Nanobody variants against a Mucilaginibacter protein

The target was a type 1 periplasmic binding fold superfamily protein from Mucilaginibacter.

Target sequence: MKYFSLILLAAMVAFSSCKKLANSDVAPGNNDPNYDAHNRVFRVKASSTSTFKLVIVEYGDDGVTPYNTENADQTTPFDYGFTPVVGHKITVNIQSAGGVITASALYKGQYLDPIVTNTSGSGSTASFSYTVKD

Starting nanobody, numbered sequentially rather than by an antibody scheme: QLQLVESGGGLVQAGGSMRLSCAASGTTFLDFMGWHRQAPGKQRELVARIDSGSEDNDDSVKGRFTISRDNTKNTVYLQMNSLKVEDTAVYYCVAVAWEDTGPVLKPKVYWGQGTQVTVSS

The predicted pose of the binder on its target:
Amino acid sequence: MKYFSLILLAAMVAFSSCKKLANSDVAPGNNDPNYDAHNRVFRVKASSTSTFKLVIVEYGDDGVTPYNTENADQTTPFDYGFTPVVGHKITVNIQSAGGVITASALYKGQYLDPIVTNTSGSGSTASFSYTVKD
Amino acid sequence: QLQLVESGGGLVQAGGSMRLSCAASGTTFLDFMGWHRQAPGKQRELVARIDSGSEDNDDSVKGRFTISRDNTKNTVYLQMNSLKVEDTAVYYCVAVAWEDTGPVLKPKVYWGQGTQVTVSS
């Protein structure tokens, strides 16, 4: 039947669109705040009603040189966690062509202050920063 | 391409105050801005940085230097009070901006040319 050929094409498209988001290095059982607390995980969750780009940067001791960087280009919810170095600054920046950005940051399984979003005629943005504490 | 223009340096007597300015132009997306300084014979060191509501200062200048931002002008200021001779240095504006390379945003660090601050006794 011709419908089976269409199914094969859909599977190929799904495979090719996935930028490797490092599933969090700490991710197994990943809604487990006890795991995040034990492993001192910094976690970002984000979604939008449209496609969005996301950049997470951990800056090193000099305050300006990227120590670790995670990029994503997403059409579905994003969840990424990692264990940062105490004292480093982390920034999160999200851009969406439109629609609503929903985003939160967690540290050691606890929600941090709400991420601030801005919406304009040209799109929506969200930004957040956090200096890592013990 | 981002350009940073520093202003406000010069000569000041110990105990005095000075305000440095740094304006960013030619970019659409900044992560943060800040100030570093380099005294003669020393390595460049972070003085202050500012991003979404966060301010960090070097402990040696804590309480004397304040960083602020004018979002309407893409400009940051460093207010330096109770200046000491050891604050004598070249002060560099720094910014991190995002380059859109298509599938990813890449951070790039930009430095100003530096402005001399000299504190006389």

All structures, gains, losses and neutral effects described here were computed, not measured.

The first variant had proline in place of Val109, a CDR3 residue that rested against target Val64. The modelled interface improved, and this variant became the template, the design on which further swaps were made. Pro109 only grazed Val64, but binder Pro107 gained packing on target Val57. Proline restricts the backbone and may have held the loop in a more suitable shape.

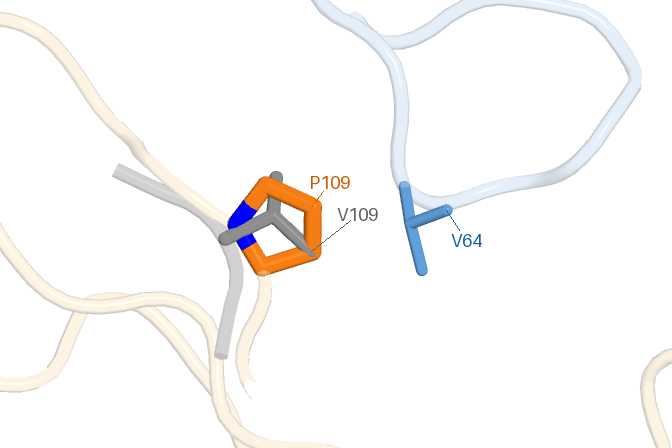
Proline in place of Val109 near target Val64, with the old side chain gray, the new one orange and target residues blue. The close-ups each come from a single predicted structure, whose polar contacts are dashed; only those that persist from model to model count as bonds in the text.

Leucine was next put in place of Val96 in CDR3, which lay against target Tyr59 and Val64. This variant was far inferior by the score and was set aside. It could not be placed on the target with confidence, so no contacts explain the result, although the longer side chain may not have fitted.

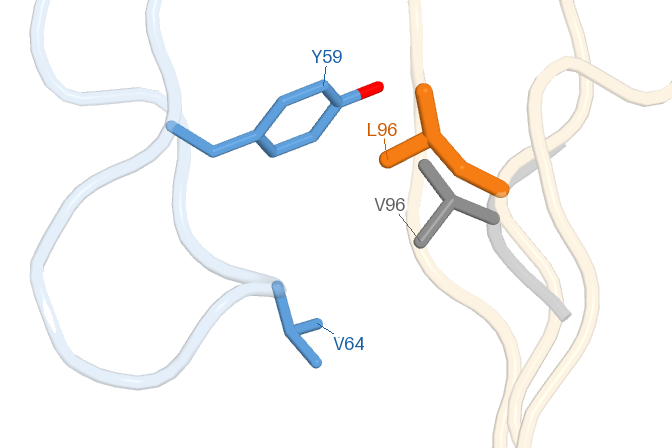
Leucine in place of Val96, with target Tyr59 and Val64.

Leucine in place of Trp98 removed a CDR3 ring system that covered target Val55 and Val57. The modelled interface improved greatly, and the swap was kept. Leu98 packed against target Val55 and Asn93. The backbone of binder Gly102 gained a hydrogen bond to target Lys53, and target Val64 gained contact with framework Trp111 while losing it with binder Val96. The smaller hydrophobic side chain probably let the loop settle better on the target's strands.

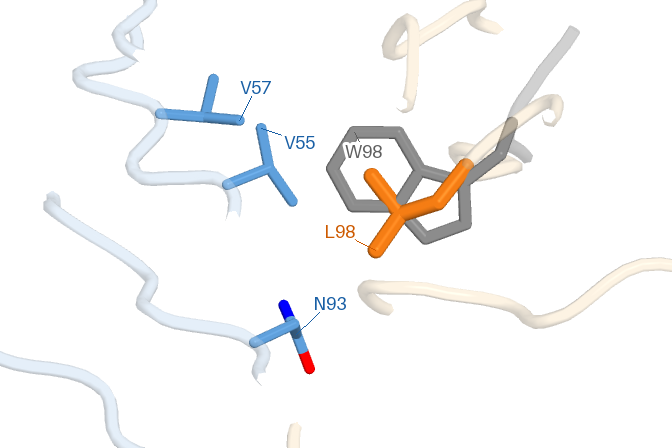
Leucine in place of Trp98, with target Val55, Val57 and Asn93.

Lysine was then tried in place of Gly102, the CDR3 residue whose backbone now bonded to target Lys53. The score was essentially unchanged, and the template was retained. Lys102 made no stable contact, but binder Pro103 took over the backbone bond and packed against target Asp73, while binder Leu105 reached target Gln95. These gains may have offset the loss.

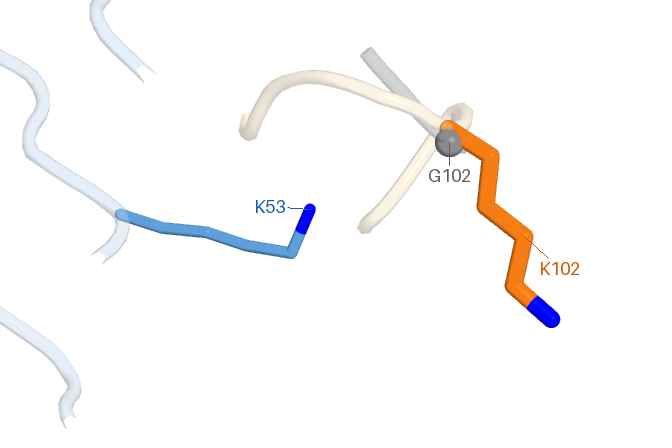
Lysine in place of Gly102, with target Lys53.

Another variant carried tryptophan in place of Asp31 in CDR1. The aspartate hydrogen-bonded to target Tyr59, Thr91 and Asn93 and also packed against Tyr59 and Thr91. The modelled interface deteriorated sharply, and the swap was dropped. Trp31 lay against target Thr91, Asn93 and Ser127 without those bonds. Losing the polar network apparently outweighed a new bond from binder His36 to the target Asp62 backbone and new packing of binder Leu105 on target Gln95.

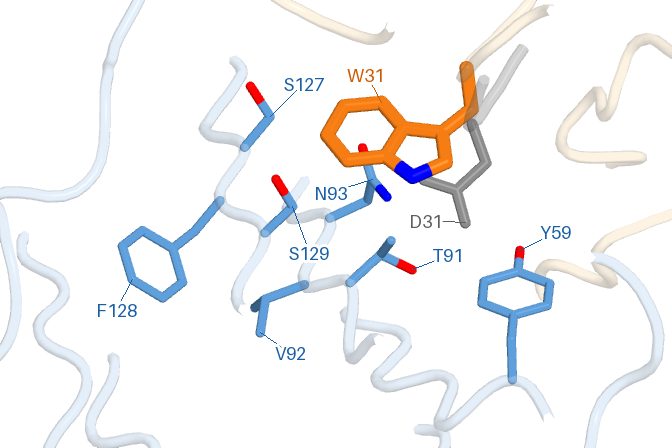
Tryptophan in place of Asp31, with target residues including Tyr59, Thr91, Asn93 and Ser127.

Valine in place of Phe32 shortened a CDR1 side chain that touched target Tyr59 and Val64. The variant was superior by the score and became the template. Val32 kept only the Tyr59 contact. In the binder, framework His36 bonded to the target Asp62 backbone, Ser52 bonded to target Asn93, and Asp51 packed against target Thr91. Target Lys89 lost its salbridge-forming partner, binder Asp51, but was also no longer close to the like charge of binder Arg49. Removing the ring may have allowed the neighbouring residues to sit more favorably.

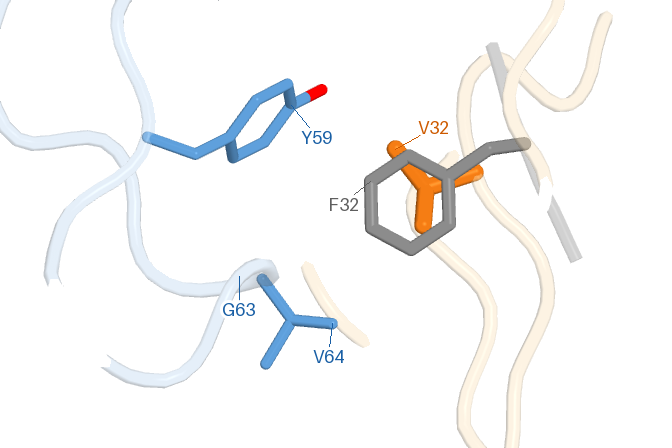
Valine in place of Phe32, with target Tyr59, Gly63 and Val64.

Tryptophan in place of Asp31 was tested again on this template, where the aspartate still bonded to target Tyr59, Thr91 and Asn93. The variant was far inferior by the score and was not kept. Trp31 packed against target Val55 and Asn93, which binder Leu98 no longer touched. Binder Asp100 lost its salt bridge to target Lys53, although binder Pro109 gained contact with target Val64. The bulky ring seemed both to break the polar network and to displace part of CDR3.

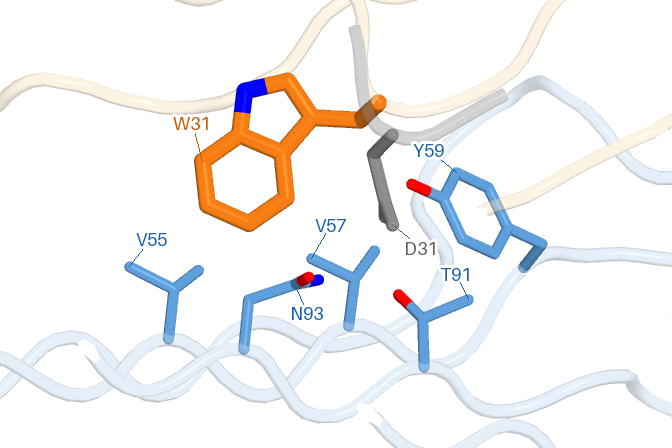
Tryptophan in place of Asp31, with target Val55, Val57, Tyr59, Thr91 and Asn93.

Glycine in place of Leu98 removed the CDR3 side chain that met target Val55 and Asn93. The modelled interface deteriorated, so leucine stayed. Gly98 had no lasting contact, binder Gly102 and Leu105 lost their contacts with target Lys53, and binder Pro107 left target Pro66, although binder Phe29 reached Val55. Together with the tryptophan result, this suggested that the site suits a side chain of intermediate size.

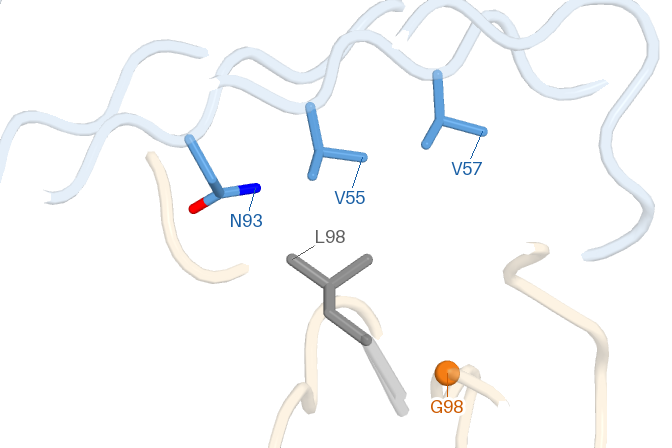
Glycine in place of Leu98, with target Val55, Val57 and Asn93.

Leucine was put in place of Pro103, a CDR3 residue that only brushed target Asp73. The variant was level with the template by the score and was not adopted. Leu103 found no steady partner, and binder Gly102 and Leu105 lost their contacts with target Lys53, which therefore seemed to contribute little.

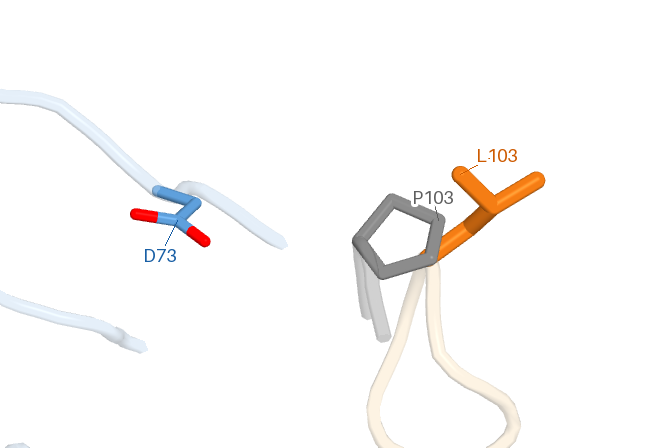
Leucine in place of Pro103, with target Asp73.

In CDR2, glycine was put in place of Ser54, which made marginal contact with target Ser129. The modelled interface neither improved nor deteriorated appreciably, and the template stood. Gly54 was just as peripheral, suggesting that the serine hydroxyl added little.

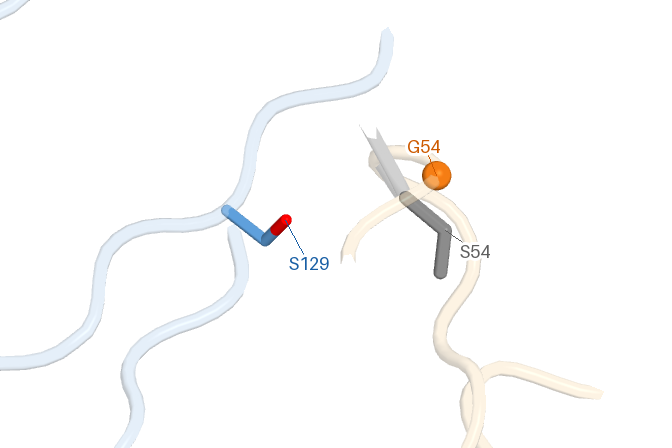
Glycine in place of Ser54, with target Ser129.

Threonine in place of Ser54 added a methyl group at the same position beside target Ser129. The score was about the same, and serine was retained. Thr54 hydrogen-bonded to Ser129 through both backbone and side chain. Such bonds at the edge of an interface may do little more than replace bonds to water.

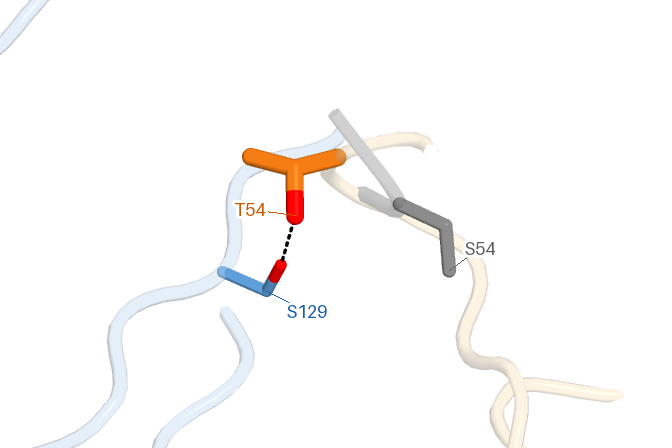
Threonine in place of Ser54, with target Ser129.

Leucine was tried in place of Ser52, the CDR2 residue hydrogen-bonded to target Asn93. This variant was comparable by the score and was not carried forward. Leu52 leaned on target Ser127 instead, plausibly exchanging a polar contact for packing of similar worth.

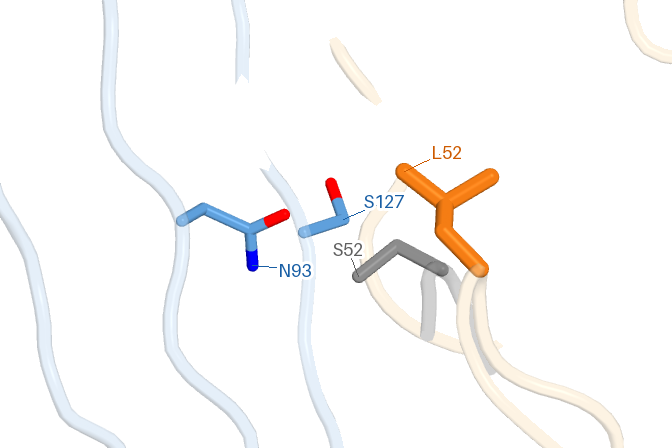
Leucine in place of Ser52, with target Asn93 and Ser127.

Phenylalanine in place of Val104 enlarged a CDR3 side chain that sat against target Asn71. The modelled interface held steady, and the template was unchanged. Phe104 touched the same residue, so the larger ring apparently found nothing further to engage.

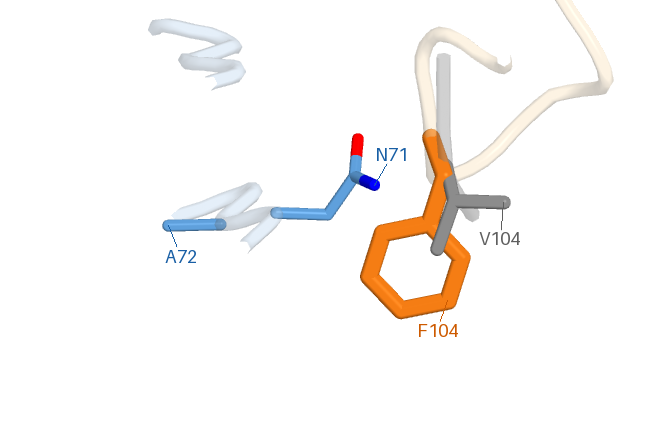
Phenylalanine in place of Val104, with target Asn71 and Ala72.

Arginine in place of Asp100 reversed the charge of a CDR3 residue that formed a salt bridge with target Lys53. The variant was neither superior nor inferior by the score, and aspartate remained. Arg100 brought a positive charge near Lys53, which also lost its contacts with binder Gly102 and Leu105. The contacts alone did not explain this tolerance, though exposure to water may have softened the charge effects.

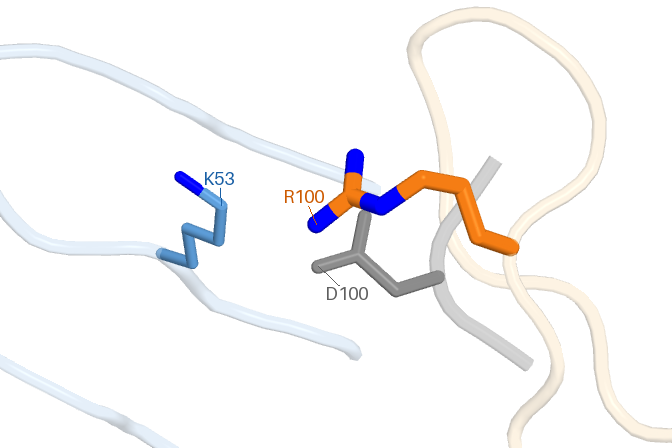
Arginine in place of Asp100, with target Lys53.

Glutamate was put in place of Pro103, the CDR3 residue lightly touching target Asp73. The score hardly moved, and the swap was not kept. Glu103 likewise only skimmed Asp73, and the bond from binder Gly102 to target Lys53 disappeared. The acidic side chains probably met too loosely to repel each other much.

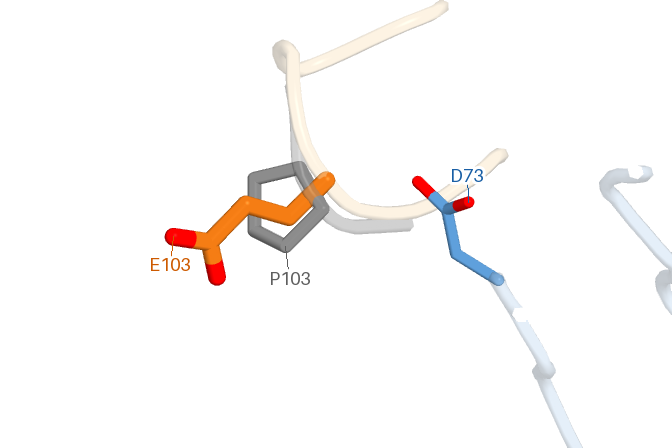
Glutamate in place of Pro103, with target Asp73.

Alanine in place of Val32 trimmed the CDR1 side chain that contacted target Tyr59. The modelled interface was about as good as before, and valine stayed. Ala32 made no persistent contact, and binder Leu105 lost its packing on target Lys53. The earlier gain at this position thus probably came from removing phenylalanine's bulk more than from valine's own contact.

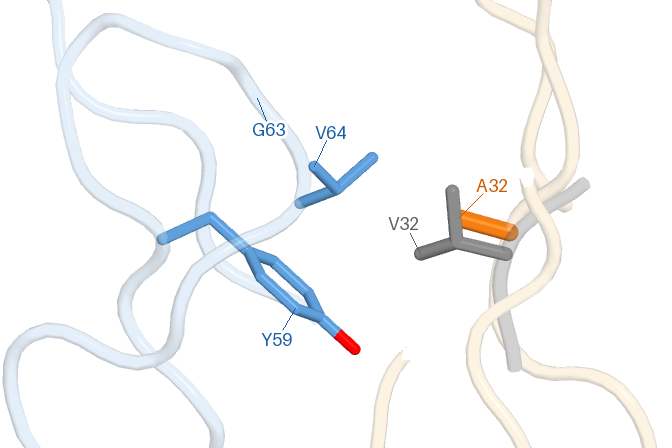
Alanine in place of Val32, with target Tyr59, Gly63 and Val64.

The best design overall carried valine in place of Phe32, leucine in place of Trp98 and proline in place of Val109. It was far superior to the starting nanobody by the score, and its interface was predicted with confidence.

Final sequence: QLQLVESGGGLVQAGGSMRLSCAASGTTFLDVMGWHRQAPGKQRELVARIDSGSEDNDDSVKGRFTISRDNTKNTVYLQMNSLKVEDTAVYYCVAVALEDTGPVLKPKPYWGQGTQVTVSS

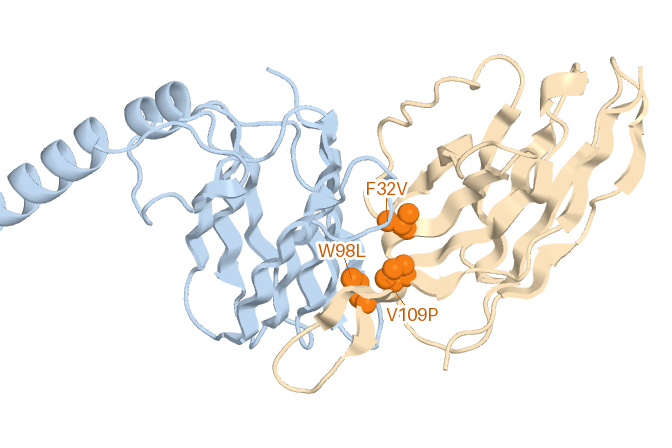
The final complex, with the target pale blue, the binder pale orange and the side chains that differ from the start shown as orange spheres.

Overall, the predictions favored compact binder side chains against the target's strands. The binder positions that mattered most were 31, where aspartate bonded to target Tyr59, Thr91 and Asn93; 96, where valine fitted against target Tyr59 and Val64; and 98, where a medium-sized hydrophobic residue met target Val55 and Asn93. A small residue at 32 and proline at 109 were also preferred. Binder His36, Arg49, Val94, Pro107 and Trp111 lined the target loop from Asp62 to Pro66, but their importance was not tested. Binder positions 52, 54, 100 and 102 to 104 tolerated the swaps tried, with no clear benefit. The predictions argued against large aromatic residues at 31, 32 and 98, lengthening Val96 to leucine, and removing the side chain at 98.